# An antibody Fv against a thioredoxin domain-containing protein

The starting design was an antibody Fv resting on a thioredoxin domain-containing protein, with its third heavy-chain loop (CDR-H3) supplying most of the nonpolar contact. The structures and binding effects described here were all computed, not measured.

Target sequence: MIYLFGADWCANCKLVKPMLANVDYKYIDVDSDEGIALTAKYAIRGLPTMINVETTDRFTGVPKNVAELKQKMGI

Starting design: VH: QVQLVQSGAEVKKPGASVKVSCKASGYNTDYAAFSWVRQAPGQGIEWMGWILLSKGKTNYAQKVQGRVTMTTDRSTSTAYMDLRSLRSDDTAVYYCARSYLFEVGGKYYLTGFDVWGQGTTVTVSS VL: DVVMTQSPLSLPVTLGQPASISCRSSQSRLYSDGSISVNWFQQRPGQSPRRLIYKESYRSSGVPDRFSGSGSGTDFTLKISRVEAEDVGFYYCMQSLRYPPTFGGGTKVEIK

Backbone model:
């Protein structure tokens, strides 16, 4: 399971969503009450941030392509 | 339970300084940001600045730039706001509020304001 | 700075009746994709502010469903579907996406 931390006001977050089209992920809105709690739990400082919650692999920013995304996230 | 507990009321003379504390508890504060705001009697709410607990990084509102210093004590999860050269129009209730800072493309974005301290009344009078 | 203008400044209401508070921003587009982050706060007499609504329309945890928010562009509304005695106080809108964060001037809700 991949968590994608983002916000509606985060333009770079929109660039990552299509790269996850064929990946099972949960979008975490950092403006929501759930998102605030998870941001603290996973120490999120930059957006977008993806975390594989099973392997702890993480990436902040926009990957170059889907291949890099999969490599960085261990998928 | 998540709490922000502020120091007690202060009475000061013009030209003095005041230092208000805000202690966080009940959540992970490692990357906590705190905003300071104030509310003069019978008036609206004015943002004064933020501080990032882990790094001590600050950003001050232009109106108080040069008179305010915000600091942190990470070991006690406490943020401080020191306002110098007090004037009578600094009389207000001062609040800290939980905030979050996110970096996107090298810029900081401020969110949160979801938990507020109880307020600290500062009275500046002759 | 983005100016947030609230109306009315004073809103006397009858218990059990609806109340509506308007907030208008001085800028029509607050961020590059048209997203707007307008929050609403309640300040009961003698208390600190409490966030009611974030992102225009989402209720914060523990906020009764009689509170709702809406809006887009520069025009935003907080509604109380059925005013209760505990709803007396001041209400503020706020934006924080355009630096610095700015608050509306407030609306006093009181029972007539």
């Amino acid at each position: 399971m991949i968590y994608l931390f983002g916000a509606d006001w985060c333009a770079n977050c929109k660039l990552v969503k299509p790269m996850l089209a064929n990946v099972d992920y949960k979008y975490i809105d950092v403006d929501s009450d759930e998102g605030i709690a998870l941001t603290a739990k996973y120490a999120i400082r930059g957006l977008p941030t993806m975390i594989n919650v099973e392997t702890t692999d993480r990436f902040t920013g926009v990957p170059k392509n889907v291949a890099e995304l999969k490599q960085k996230m261990g998928i | 339970q998540v709490q922000l507990v502020q120091s007690g009321a202060e009475v000061k003379k013009p030209g003095a300084s005041v230092k208000v504390s805000c202690k966080a508890s009940g959540y992970n504060t490692d990357y906590a940001a705190f905003s300071w705001v104030r509310q003069a009697p019978g008036q609206g709410i004015e943002w004064m600045g933020w501080i990032l607990l882990s790094k001590g990084k600050t950003n001050y509102a232009q109106k108080v730039q040069g008179r305010v210093t915000m600091t942190t004590d990470r070991s006690t999860s406490t943020a401080y706001m020191d306002l110098r050269s007090l004037r009578s129009d600094d009389t207000a209730v001062y609040y800290c509020a939980r905030s979050y800072l996110f970096e996107v493309g090298g810029k900081y974005y401020l969110t949160g304001f979801d938990v507020w301290g109880q307020g600290t009344t500062v009275t500046v009078s002759s | 700075d983005v100016v947030m203008t609230q109306s009315p400044l004073s809103l006397p209401v009858t218990l059990g009746q609806p109340a509506s508070i308007s907030c208008r921003s001085s800028q029509s587009r607050l961020y590059s994709d048209g997203s707007i982050s307008v929050n609403w706060f309640q300040q009961r007499p003698g208390q600190s502010p409490r966030r009611l609504i974030y992102k225009e329309s989402y209720r914060s945890s523990g906020v009764p469903d009689r509170f709702s928010g809406s809006g887009s562009g520069t025009d935003f509304t907080l509604k109380i579907s059925r005013v209760e005695a505990e709803d007396v106080g001041f209400y503020y809108c706020m934006q924080s996406l355009r630096y610095p964060p700015t608050f509306g001037g407030g609306t006093k809700v009181e029972i007539k």

Numbering runs sequentially along each chain. CDR-H3 lay against target Trp9, Val30, Ile36 and Leu47, and heavy-chain Glu103 made backbone hydrogen bonds with target Arg45 and Leu47. Light-chain Lys55 and Arg51 formed salt bridges with an acidic patch comprising target Asp8, Asp29 and Asp33. Each mutant was built on, and compared with, the best design so far, called the template.

## Around the target's Trp9 and Arg45

Light-chain S35K replaced a serine that only grazed target Trp9. The change was predicted to improve binding, and this mutant became the template. Lysine also just brushed Trp9, while light-chain Tyr54 and Ser61 lost target contacts. The contacts do not explain the gain, though positive charge may suit the nearby target Asp8.

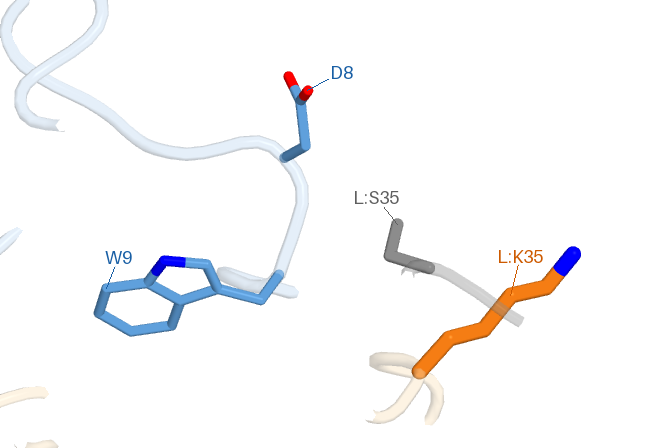
Light-chain S35K near target Asp8 and Trp9, with the old side chain gray, the new one orange and target residues blue. Throughout, dashed lines are the polar contacts of just the one model drawn; the text follows the consensus of the predictions, so the two can differ.

Heavy-chain K55D+V104A altered a lysine close to the like-charged target Arg45 and a valine touching target Trp9, Cys10, Asn12 and Leu47. The modelled interface improved, and both changes were carried forward. Asp55 made no steady contact, Ala104 kept only Leu47, and heavy-chain Phe102 reached Arg45. Relieved repulsion is a plausible cause, but neither change was tested alone.

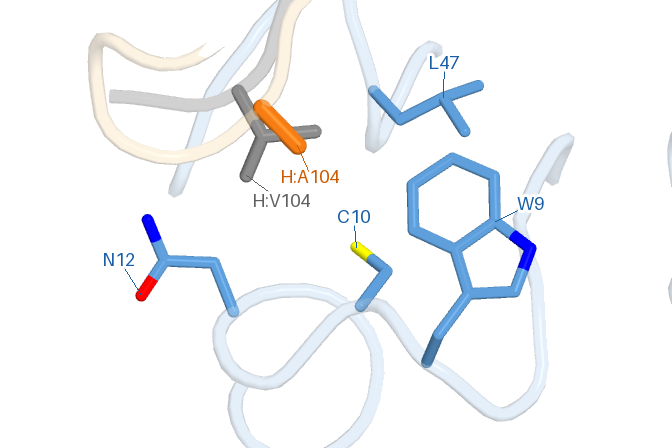
Heavy-chain V104A with target Trp9, Cys10, Asn12 and Leu47.

Heavy-chain G112A added a methyl group at a CDR-H3 position with no steady target contact. Predicted binding was essentially unchanged, so the template stayed. The alanine made no lasting contact either.

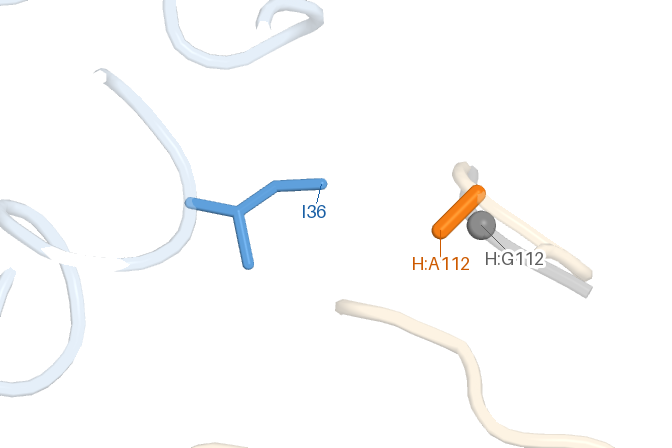
Heavy-chain G112A near target Ile36.

Heavy-chain F102L removed an aromatic ring that lay against target Trp9, Val30, Thr39, Arg45 and Leu47. This was computed to be unfavorable and was set aside. Leucine reached Ile44 but lost Thr39 and Leu47, and heavy-chain Asp114 came near the like-charged target Asp33. In this setting, the smaller side chain may have underfilled the pocket.

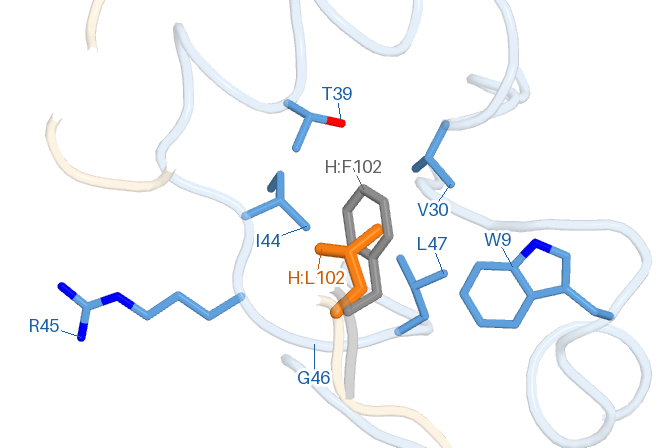
Heavy-chain F102L among target Trp9, Val30, Thr39, Ile44, Arg45 and Leu47.

Heavy-chain D30E lengthened an acidic side chain that barely reached target Arg45. The mutant performed like the template in silico and was not kept. Glutamate had no steady contact, suggesting that this marginal position contributed little.

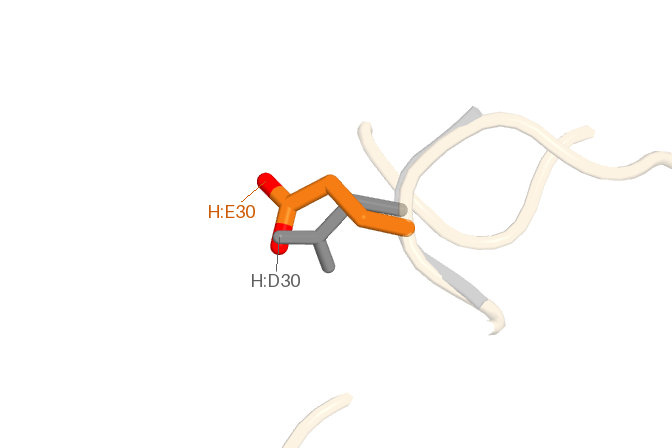
Heavy-chain D30E, with no target residue close enough to be drawn.

## The acidic patch and the central pocket

Light-chain K55R exchanged the lysine that formed salt bridges with target Asp8 and Asp29 and lay against Asp31. It was predicted to diminish binding and was dropped. Arginine kept both bridges, added one to Asp31 and touched Trp9, so the contacts do not account for the loss. Its broader head may have fitted less comfortably.

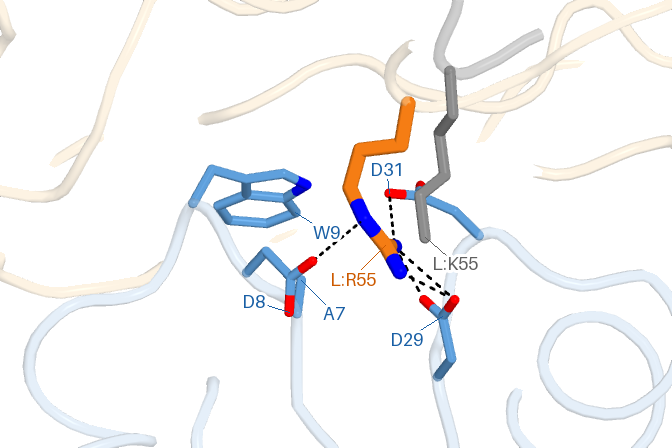
Light-chain K55R with target Asp8, Trp9, Asp29 and Asp31.

Heavy-chain F102L+G112A combined two earlier changes, at the phenylalanine in the pocket between target Trp9 and Arg45 and at the glycine without steady contacts. The pair outperformed the template in silico and replaced it. Leu102 touched target Trp9, Val30, Ile44 and Arg45, and Ala112 now met Ile36. Heavy-chain Asn28 gained a hydrogen bond to the backbone of target Ala40, and heavy-chain Tyr100 reached target Thr39. Since neither change had helped alone, they probably let the loop settle differently together.

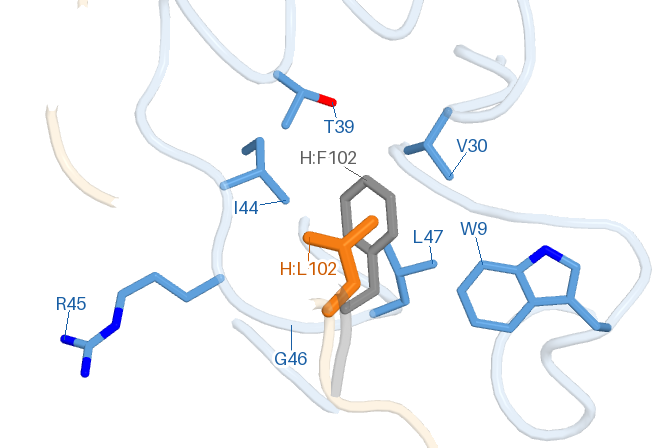
Heavy-chain F102L with target Trp9, Val30, Ile44 and Arg45.

Heavy-chain Y27M+light-chain L97Y replaced a tyrosine resting on target Ala40 and a leucine resting on target Trp9. The modelled interface deteriorated sharply, and the template was retained. Tyr97 still touched Trp9, but Met27 made no steady contact and heavy-chain Asn28 lost its hold on Ala40. Either that loss or crowding at Trp9 could have been responsible.

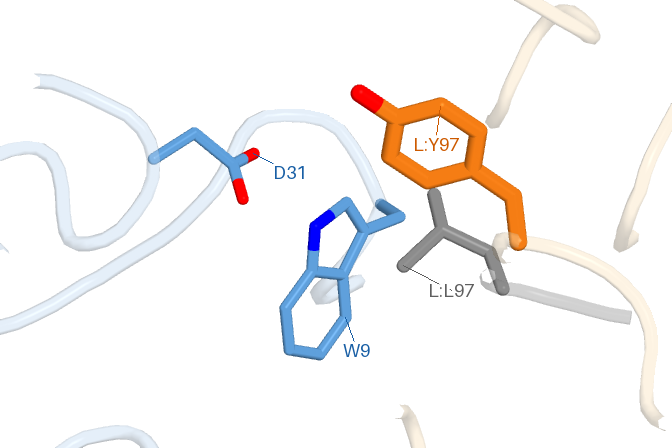
Light-chain L97Y beside target Trp9 and Asp31.

Heavy-chain L102D+light-chain L97I changed two leucines that touched target Trp9, the first also contacting Val30, Ile44 and Arg45. The pair was predicted to impair binding severely and was discarded. No reliable bound arrangement emerged, so new contacts could not be read. Burying a carboxylate in a largely nonpolar pocket is the likelier cause, although the isoleucine was not tested separately.

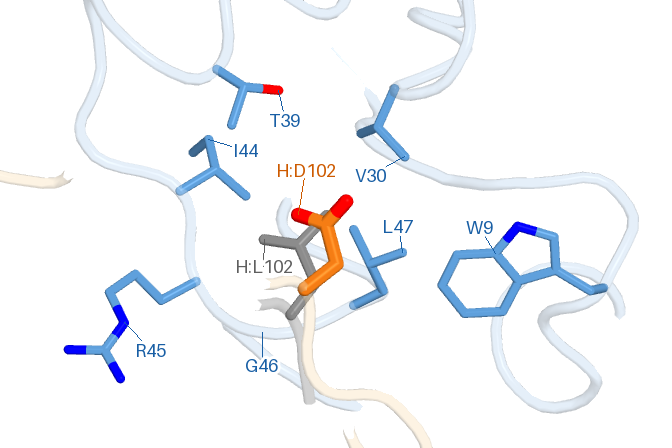
Heavy-chain L102D with target Trp9, Val30, Ile44, Arg45 and Leu47.

Light-chain K55Y+S60W put aromatic rings in place of the lysine paired with target Asp8 and Asp29 and a serine grazing target Asp33. This mutant underperformed in silico and was not adopted. Tyr55 offered hydrogen bonds instead of salt bridges, and Trp60 lay against target Ser32, Asp33 and Ile36, while heavy-chain Asn28 and Tyr100 lost contacts. Together with the arginine result, this suggests that position 55 suited a slender, positive side chain.

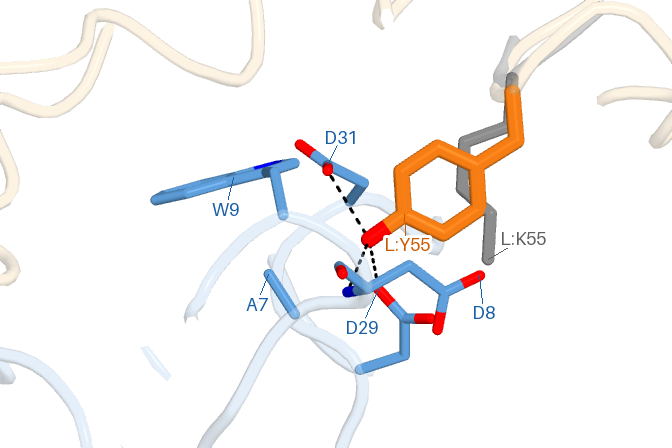
Light-chain K55Y with target Asp8, Trp9, Asp29 and Asp31.

## The Ile36 helix and the flanks of the pocket

Heavy-chain A112T+light-chain Y54I altered the alanine on target Ile36 and a tyrosine lying over target Asp31 and Ser32. The combination was computed to be strongly unfavorable, leaving the template in place. Thr112 barely reached Ile36, Ile54 touched Ser32 and Asp33, and heavy-chain Asn28 came away from target Ala40. Either branched side chain may have disturbed the fit.

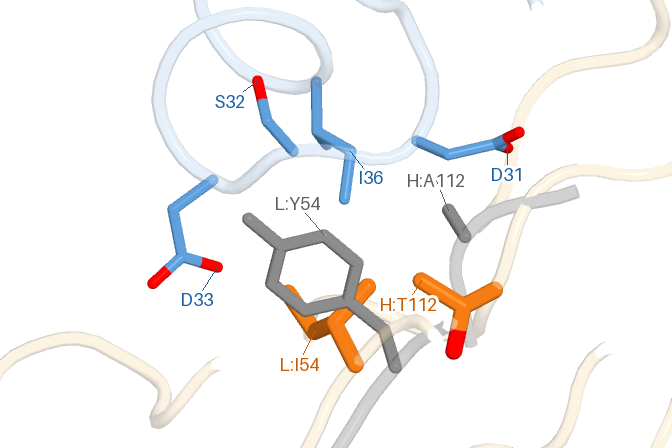
Light-chain Y54I and heavy-chain A112T with target Asp31, Ser32, Asp33 and Ile36.

Heavy-chain Y31F+A112K took the hydroxyl from a tyrosine touching target Ala43 and Arg45 and enlarged the alanine on target Ile36. Predicted binding was greatly diminished, and neither change was kept. Phe31 lost Arg45. Lys112 retained Ile36 and hydrogen-bonded to the backbone of target Val30, but heavy-chain Asn28 again lost target Ala40. Position 112 may have had little room beyond a methyl group, though both larger residues came with a second change.

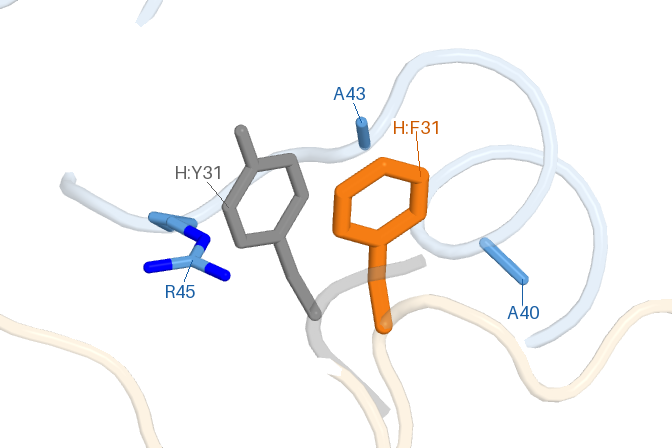
Heavy-chain Y31F with target Ala40, Ala43 and Arg45.

Heavy-chain A104W+light-chain S60Y enlarged an alanine that now touched target Trp9 and Cys10 and the serine at the edge of target Asp33. The mutant badly underperformed in silico and was rejected. Trp104 contacted target Trp9 and Leu47, while Tyr60 only skimmed the surface. Heavy-chain Leu102 and Thr111 both lost Trp9, suggesting that added bulk disrupted the packing around that ring.

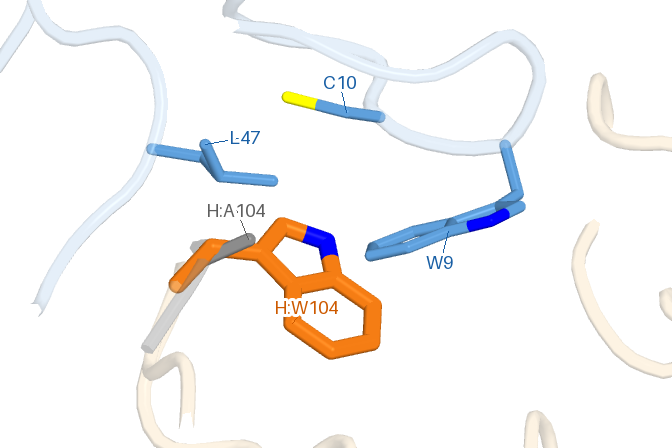
Heavy-chain A104W with target Trp9, Cys10 and Leu47.

Heavy-chain Y31Q+L102F replaced the tyrosine on target Ala43 and Arg45 and the pocket leucine on target Trp9, Val30, Ile44 and Arg45. The modelled interface deteriorated, so the template stood. Gln31 touched Ala40 and Ala43, and Phe102 regained its earlier contacts. However, heavy-chain Asn28 lost its hydrogen bond and heavy-chain Tyr100 left target Thr39 and Ala40. This fits a partnership between Leu102 and Ala112, although the glutamine may share the blame.

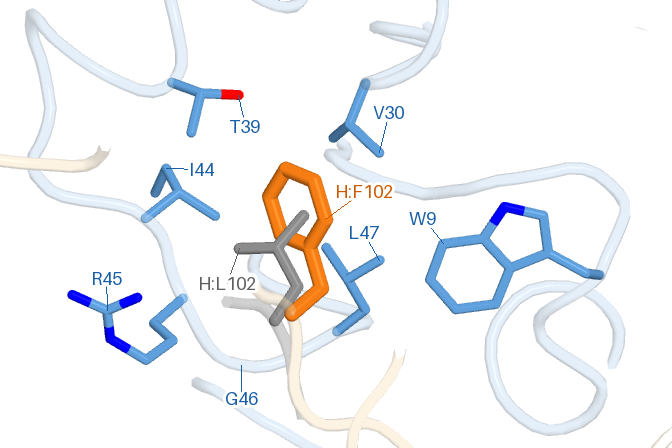
Heavy-chain L102F with target Trp9, Val30, Thr39, Arg45 and Leu47.

Heavy-chain Y100W enlarged the ring lying along target Ile36, Thr39 and Ala40. It was computed to be about neutral and was not carried forward. Tryptophan gave up Ile36 but hydrogen-bonded to the backbone of target Ile44, apparently an even trade.

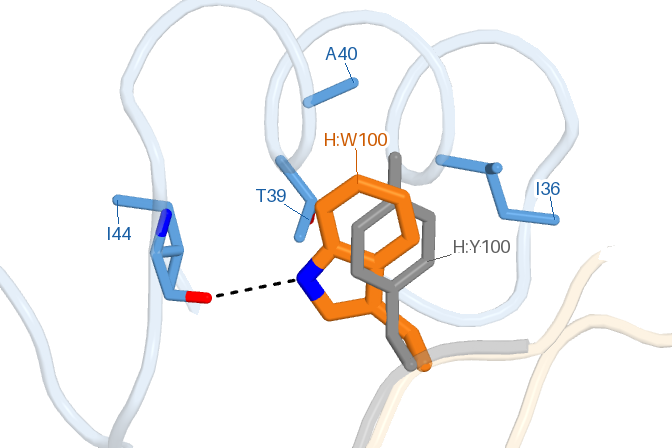
Heavy-chain Y100W with target Ile36, Thr39, Ala40 and Ile44.

Light-chain S61N changed a serine whose backbone hydrogen-bonded to target Asp33. Predicted binding held roughly level, as the template itself stayed unchanged. Asparagine preserved the bond and added some packing on Asp33. A bond made by the backbone probably depended little on the side chain.

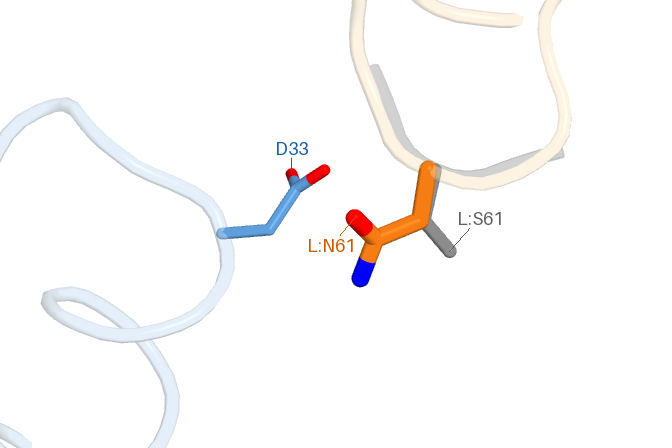
Light-chain S61N beside target Asp33.

Heavy-chain L102I+light-chain D33S swapped the pocket leucine for its isomer and removed an aspartate that grazed target Ala11. The mutant matched the template in silico without displacing it. Ile102 kept target Trp9 and Val30, exchanging Ile44 and Arg45 for Gly46 and Leu47, while the new serine made no steady contact. The pocket seemed to accept either aliphatic shape.

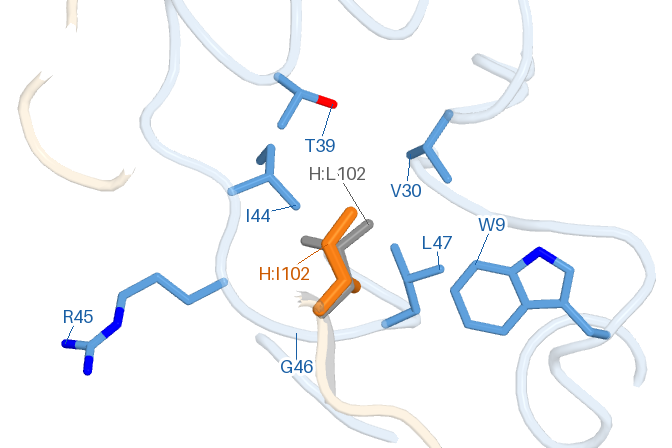
Heavy-chain L102I with target Trp9, Val30, Ile44, Arg45, Gly46 and Leu47.

Heavy-chain E103T+Y109N changed the glutamate whose backbone paired with target Arg45 and Leu47 and a tyrosine on target Trp9. The pair was predicted to impair binding heavily and was dropped. Thr103 kept the backbone bonds and added another hydrogen bond to Arg45, and Asn109 still touched Trp9. Yet heavy-chain Leu102 and Thr111 lost Trp9, so the tyrosine may have organized that cluster; losing a negative charge near Arg45 could also have mattered.

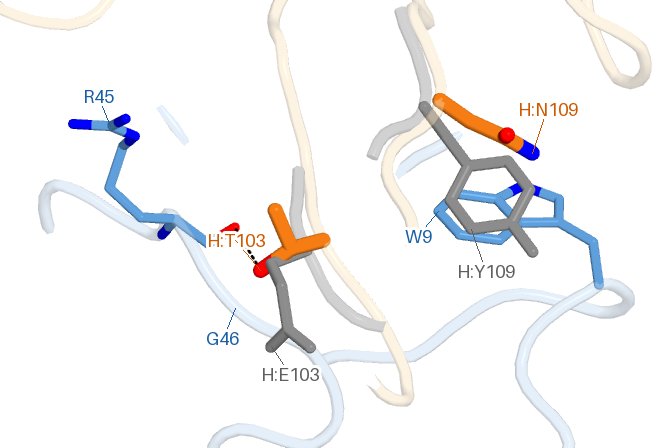
Heavy-chain E103T and Y109N with target Trp9, Arg45 and Gly46.

## What the target wants from a binder

The best design carried heavy-chain K55D+F102L+V104A+G112A and light-chain S35K. It was predicted to bind far better than the start, with a confidently modelled interface.

Final design: VH: QVQLVQSGAEVKKPGASVKVSCKASGYNTDYAAFSWVRQAPGQGIEWMGWILLSDGKTNYAQKVQGRVTMTTDRSTSTAYMDLRSLRSDDTAVYYCARSYLLEAGGKYYLTAFDVWGQGTTVTVSS VL: DVVMTQSPLSLPVTLGQPASISCRSSQSRLYSDGKISVNWFQQRPGQSPRRLIYKESYRSSGVPDRFSGSGSGTDFTLKISRVEAEDVGFYYCMQSLRYPPTFGGGTKVEIK

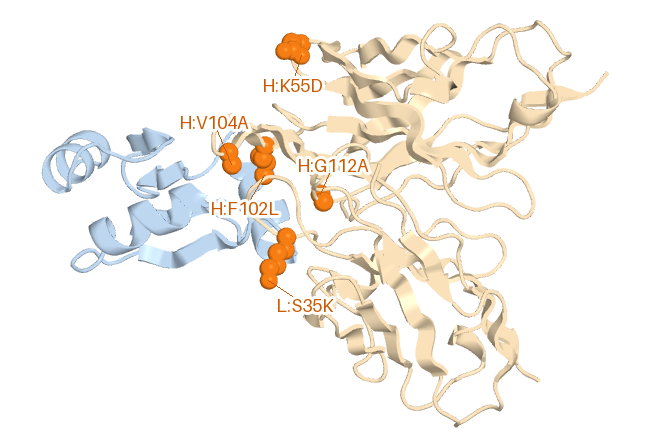
The whole final complex, with the target pale blue, the binder pale orange and side chains that differ from the start as orange spheres.

The predictions favor a close, mostly nonpolar fit around target Trp9, supplied by heavy-chain Leu102, Ala104, Tyr109 and Thr111 and light-chain Leu97, with the backbone of heavy-chain Glu103 paired to target Arg45 and Leu47. They favor a medium aliphatic residue at heavy-chain 102 together with alanine at 112. Along target Ile36 to Ala43, they favor aromatic rings at heavy-chain 27, 31 and 100, with heavy-chain Asn28 bonded to target Ala40. At the acidic patch, they favor lysine at light-chain 55, supported by light-chain Arg51 and Tyr54.

The models argue against charge in the central pocket, bulk at heavy-chain 104 or 112 or light-chain 55, and probably positive charge beside target Arg45, though much of this evidence came from paired changes. Extra local contacts were a poor guide to predicted binding, especially when the packing on target Trp9 or Ala40 was lost elsewhere.